The target is an XRE family transcriptional regulator from an Elusimicrobiota bacterium.

Target sequence: MDTLAGQVGKNIRRYRMARRLSQEQLSERVDIHYTFLGHIERGNRLPSLNTLCRLAQALRVPISAFLKGISQTVPHLDP

Starting nanobody, numbered sequentially along the chain: EVQLVESGGGVVQPGGSLRLSCVASRITVEDADMAWYRQTPGNQRDWLATIFYNGLLEYADSVKGRFTVSRDNAKNTVYLQMNSLRPEDTALYYCRDEDSPYWGQGTLVTVSS

Backbone model:
Amino acid sequence: MDTLAGQVGKNIRRYRMARRLSQEQLSERVDIHYTFLGHIERGNRLPSLNTLCRLAQALRVPISAFLKGISQTVPHLDP
Amino acid sequence: EVQLVESGGGVVQPGGSLRLSCVASRITVEDADMAWYRQTPGNQRDWLATIFYNGLLEYADSVKGRFTVSRDNAKNTVYLQMNSLRPEDTALYYCRDEDSPYWGQGTLVTVSS
């Protein structure tokens, strides 16, 4: 749940549900199978950047929307 | 880039069996989620089965009990064992890394008397 894959998966699910899309509908639009999307959303699998970009395009959000809530684990200030 | 070579297609009688092979390069099959699809002319590709990196298997209802996915990690190869073949199984068969947009050329299976 608090892993990178978990946070990314939760964000993808949130935007998919906001679009009222089933996992089958979203996965078909991005040319993957819904069982793979299910693993991504549950945080069992961190997708490639290519897959993230395709999901972002289909959900009409910037790819950074999928990274919401994980910036706390990455330094954002230079010394 | 990922490269996938499907082979093992051919002409078989209804009720027959075939084993398809998918040799991968530039990815490690053991670490990937590898899937089989098929396509008939004028239709979208239909998903058949996936073997996930952790060994979990999923099958489409249309092939469950007749088709079996396996892998040989030492040969970086995925297999599709097809039993009890029917004329409606006639299609071009593809393997794929689900986490990749890449498609190979496929291997043709024809089930005909």

All structures and binding outcomes here come from prediction, with nothing measured experimentally.

## Variant 1: D33H

Binder Asp33, in CDR1, rests against target Phe36 and forms a salt bridge with target Arg45. Changing it to histidine is predicted to diminish binding. The variant has no reliable docked structure, but a mostly neutral histidine probably cannot replace the negative charge facing Arg45. The starting design remains the template, the best design so far.

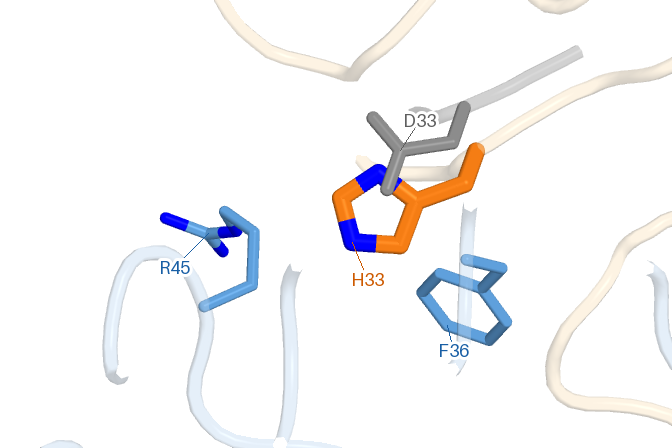
D33H beside target Phe36 and Arg45, with the old side chain gray, the new one orange and target residues blue. Here and below, any dashes link polar atoms that lie close in one sampled model; a bond that most other predictions lack is treated as absent in the text.

## Variant 2: P101R

Pro101, in the binder's CDR3, lies against target Asn50. With arginine here, predicted affinity rises. Arg101 contacts target Asp31, Ile32 and Arg54, and its new salt bridge to Asp31 plausibly outweighs sitting near the positive Arg54. Nearby contacts shift too: binder Arg96 is no longer close to Arg54, and framework Trp47 picks up target Thr35. P101R joins the template.

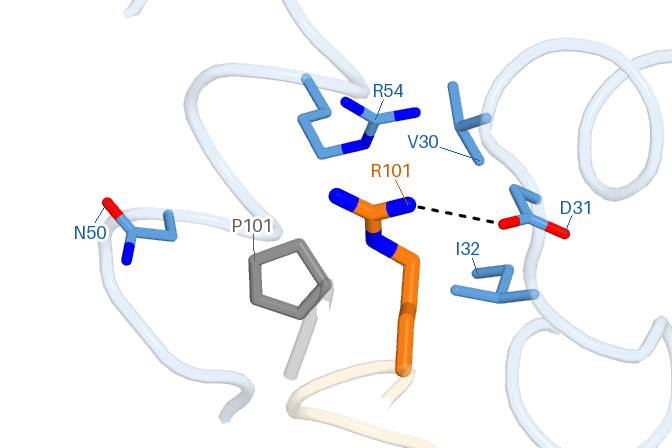
P101R with target Val30, Asp31, Ile32, Asn50 and Arg54.

## Variant 3: R96Y

Binder Arg96, in CDR3, holds target Asp31 through both a salt bridge and a hydrogen bond to its backbone. Tyrosine makes the design far inferior by the score, and the complex cannot be modelled with confidence. A neutral ring cannot form that salt bridge, which may explain the loss. Arg96 stays.

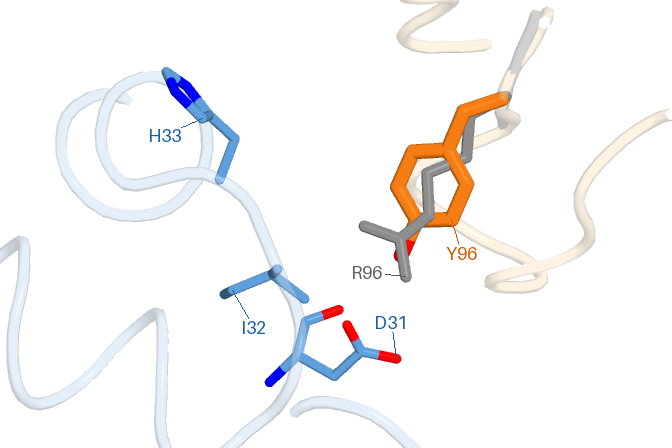
R96Y laid onto the template's pose, with target Asp31, Ile32 and His33.

## Variant 4: N54H

Asn54, in the binder's CDR2, only grazes target His39. Predicted binding is essentially unchanged with histidine. His54 brushes target His39 and Asn44, so the position seems too peripheral for this swap to matter. The template keeps Asn54.

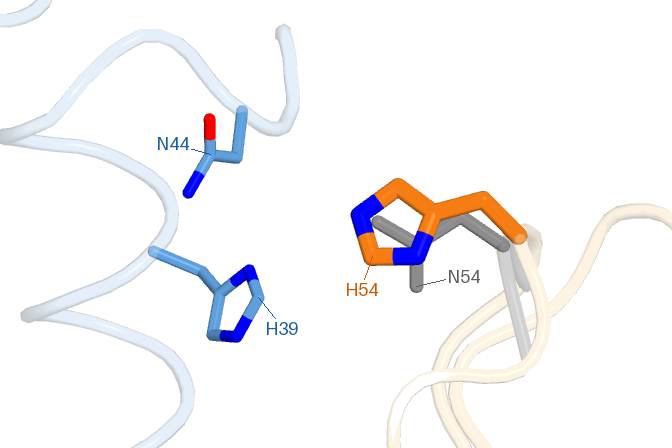
N54H near target His39 and Asn44.

## Variant 5: L56H

Binder Leu56, also in CDR2, leans on target His39. Histidine in its place is predicted to boost binding. His56 has no persistent contact with the target, so the contacts do not explain the gain. L56H is carried forward alongside P101R.

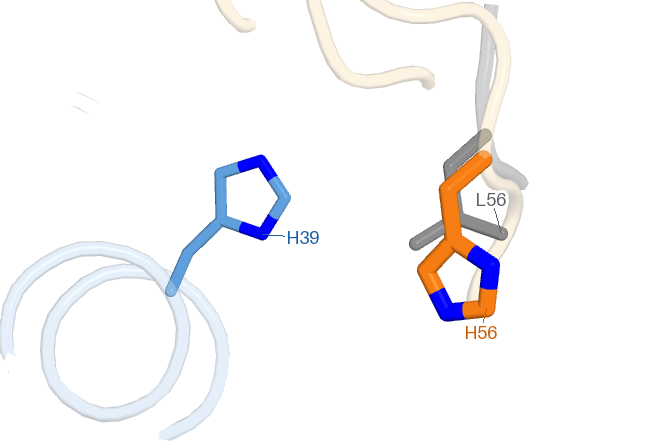
L56H with target His39.

## Variant 6: Y53D

Tyr53, in the binder's CDR2, lies against target Asn44 and Arg45 and hydrogen-bonds to the Asn44 backbone. On mutation to aspartate, predicted affinity increases sharply. Asp53 gives up Asn44, hydrogen-bonds to target His39 and still touches Arg45, against which binder Asp33 now packs as well. A small acidic side chain likely suits this histidine- and arginine-bearing patch better than a bulky ring. Y53D enters the template.

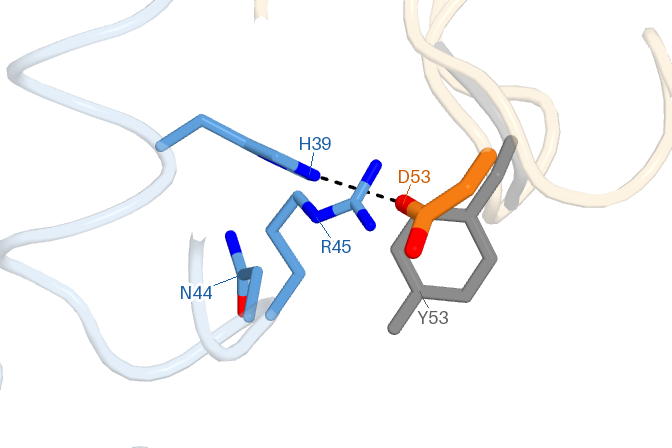
Y53D among target His39, Asn44 and Arg45.

## Variant 7: R96K

Lysine replaces binder Arg96, which makes a salt bridge and a backbone hydrogen bond with target Asp31. Predicted affinity falls steeply. Lys96 keeps no stable hold on the target, and binder Phe52 loses target Phe36, although binder Asp53 and Asp99 gain salt bridges to target Arg45. Positive charge alone appears insufficient: arginine's longer reach and multiple hydrogen-bond donors probably let it engage side chain and backbone together. The mutation is dropped.

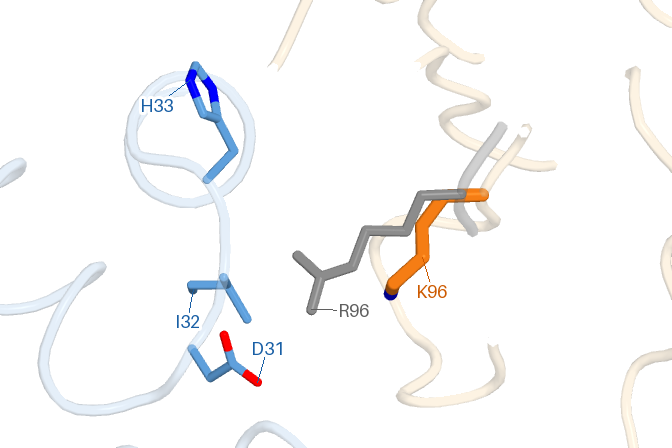
R96K with target Asp31, Ile32 and His33.

## Variant 8: R96T

The same binder arginine, paired with target Asp31, now becomes threonine. Predicted binding is greatly reduced, and no dependable pose emerges. Threonine is short and uncharged, so like tyrosine and lysine it presumably cannot reproduce the double grip on Asp31. The template retains Arg96.

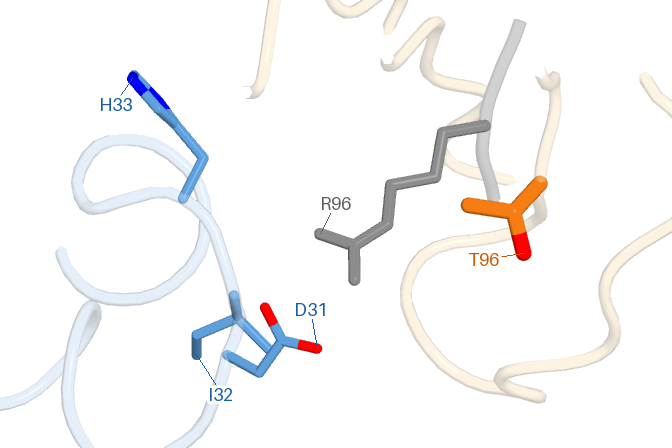
R96T next to target Asp31, Ile32 and His33.

## Variant 9: E98W

Binder Glu98, in CDR3, hydrogen-bonds to the backbone of target His33 and sits against Phe36. Tryptophan here is predicted to diminish binding severely. The variant's placement is uncertain, but a large indole would lack the carboxylate's hydrogen-bond acceptors and may crowd the site. Glu98 is kept.

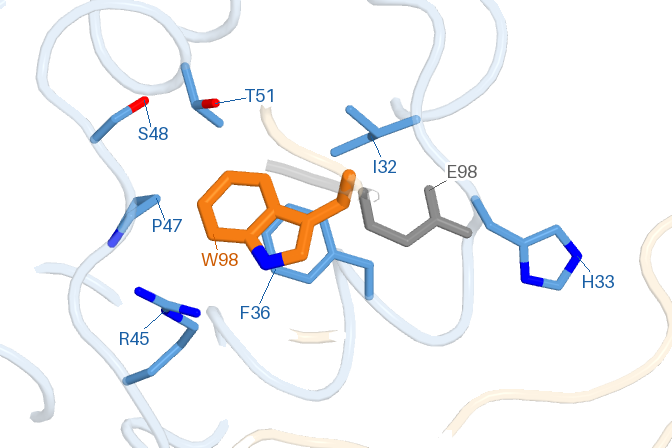
E98W laid onto the template's pose, with target Ile32, His33, Phe36, Arg45, Pro47, Ser48 and Thr51.

## Variant 10: E58K

Glu58, in the binder's CDR2, makes only glancing contact with target Thr35. When lysine reverses its charge, predicted affinity decreases. Lys58 packs against Thr35 but comes close to target Arg42, and repulsion between the two is a likely cost. Binder Asp31 also loses its backbone hydrogen bond to target Arg45, and binder Phe52 loses target Phe36. The template is unchanged.

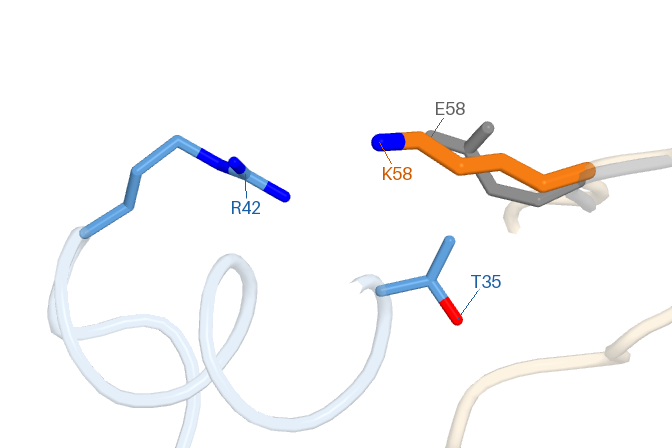
E58K with target Thr35 and Arg42.

## Variant 11: F52I

Binder Phe52, in CDR2, spans Thr35, Phe36 and His39 on a target helix. The isoleucine variant is much inferior by the score. Of those three, Ile52 reaches only His39, and a new hydrogen bond from binder Asp33 to His39 does not make up the difference. A branched hydrophobic group apparently cannot cover the surface that the flat ring does. Phe52 stays.

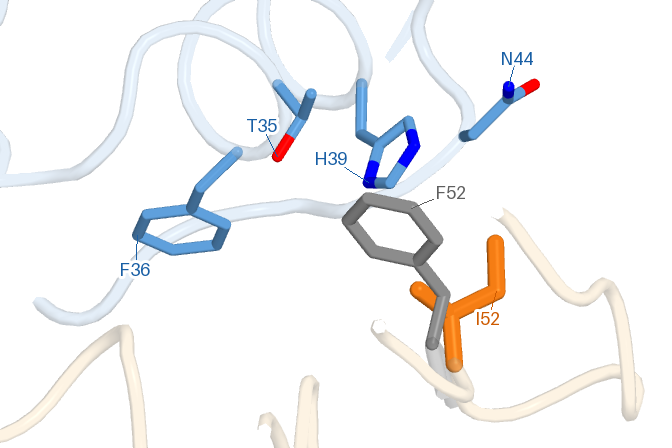
F52I with target Thr35, Phe36, His39 and Asn44.

## Variant 12: E98F

Phenylalanine takes the place of binder Glu98, which contacts target Phe36 and the His33 backbone. Predicted affinity falls a long way, and the model settles on no trustworthy pose. As with tryptophan, the ring cannot supply the glutamate's hydrogen bond, and having Phe36 nearby does not seem to compensate. The mutation is not kept.

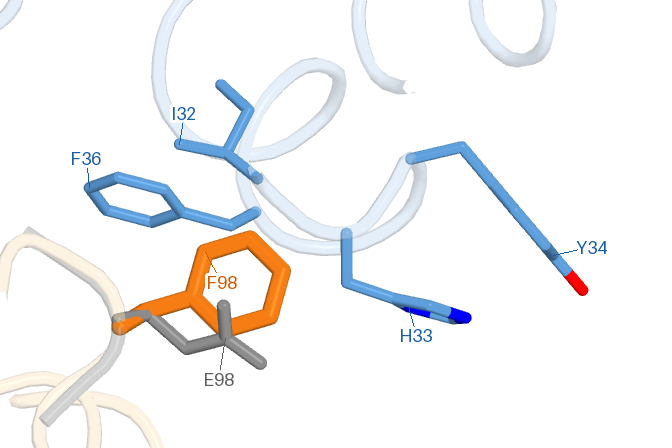
E98F laid onto the template's pose, with target Ile32, His33, Tyr34 and Phe36.

## Variant 13: D99L

Asp99, in the binder's CDR3, touches target Phe36 and hydrogen-bonds to Thr51 and to both the side chain and backbone of Ser48. With leucine, predicted binding is heavily reduced, and the docking becomes unreliable. Leucine is of roughly similar size and shape but nonpolar, so it probably leaves these polar groups without a partner. The template keeps Asp99.

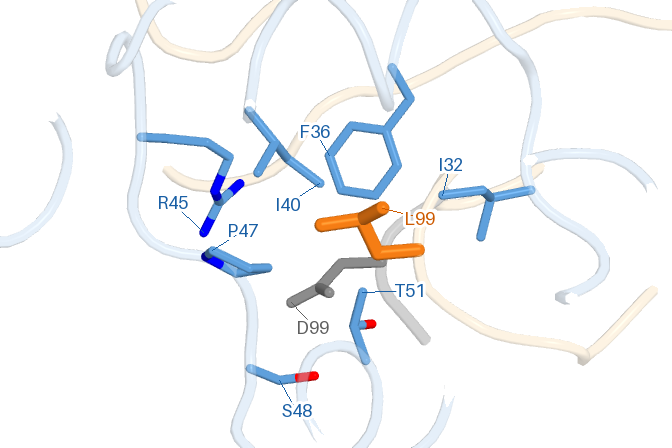
D99L laid onto the template's pose, with target Ile32, Phe36, Ile40, Arg45, Pro47, Ser48 and Thr51.

## Variant 14: D99E

Binder Asp99, hydrogen-bonded to target Ser48 and Thr51, is lengthened by one carbon to glutamate. This is predicted to diminish binding drastically, leaving no well-defined complex. Since the charge is preserved, the result suggests that the hydrogen bonds need a carboxylate at precisely aspartate's reach. Asp99 remains.

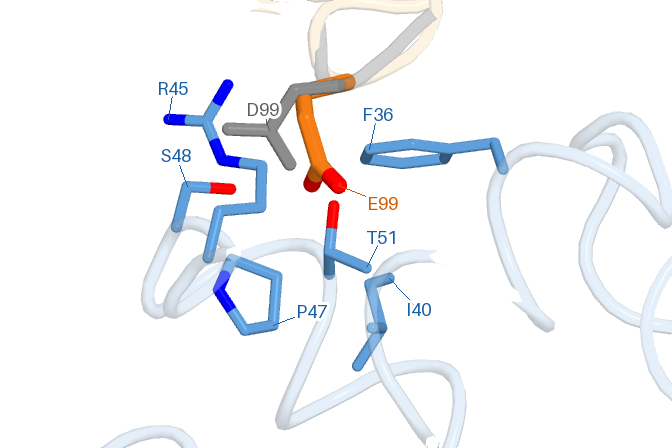
D99E laid onto the template's pose, with target Phe36, Ile40, Arg45, Pro47, Ser48 and Thr51.

## Variant 15: F52S

Serine replaces binder Phe52, whose ring covers target Thr35, Phe36 and His39. Predicted affinity decreases greatly. Ser52 hydrogen-bonds to His39 but loses Thr35 and Phe36, and the polar contact appears a poor trade for the ring's broad packing. The template is left as it is.

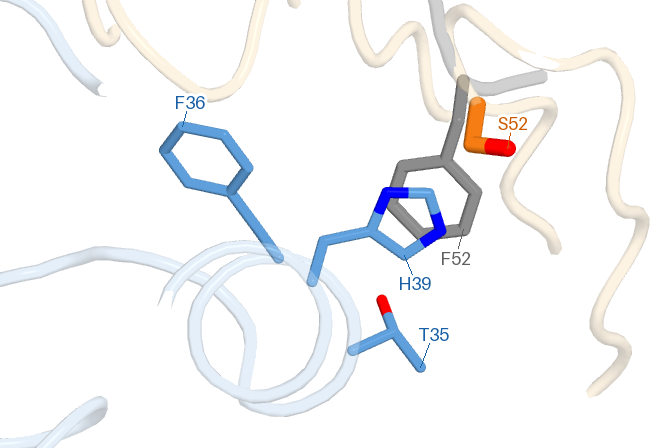
F52S with target Thr35, Phe36 and His39.

## Variant 16: F52P

Binder Phe52, lying across target Thr35, Phe36 and His39, becomes proline. By the score, the variant is far inferior. Pro52 scarcely reaches His39, and binder Asp33 and Asp53 stop packing against target Arg45, though new polar contacts form elsewhere. As with isoleucine and serine, lost coverage of the helix is the likely cause, and proline may also strain the backbone. Phe52 is retained.

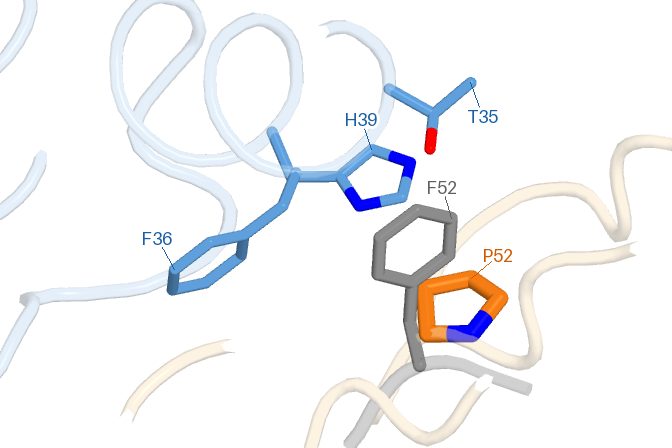
F52P with target Thr35, Phe36 and His39.

## Final design

The best design carries Y53D, L56H and P101R. Its interface is modelled with confidence, and it is far superior to the starting nanobody by the score.

Final sequence: EVQLVESGGGVVQPGGSLRLSCVASRITVEDADMAWYRQTPGNQRDWLATIFDNGHLEYADSVKGRFTVSRDNAKNTVYLQMNSLRPEDTALYYCRDEDSRYWGQGTLVTVSS

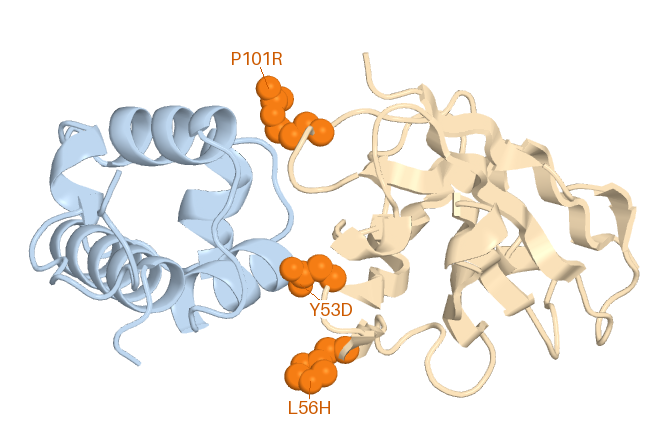
The final complex, with the target pale blue, the binder pale orange and the side chains that differ from the start as orange spheres.

## What the target wants

The predictions favor precisely placed charged side chains around one aromatic contact. In CDR3, they favor arginines at 96 and 101 facing target Asp31, glutamate at 98 for the target His33 backbone, and aspartate at 99 for target Ser48 and Thr51. Binder position 52 does best with phenylalanine across target Thr35, Phe36 and His39, while aspartates at binder 33 and 53 suit the patch around target Arg45 and His39. Histidine is preferred to leucine at binder 56, for reasons that are unclear.

The predictions disfavor smaller, nonaromatic residues at binder 52, hydrophobic ones at 98 or 99, loss of the acid at 33, and a positive charge at 58, near target Arg42. Even the charge-preserving R96K and D99E greatly reduce predicted binding, so side-chain length and hydrogen-bond geometry appear to matter along with charge.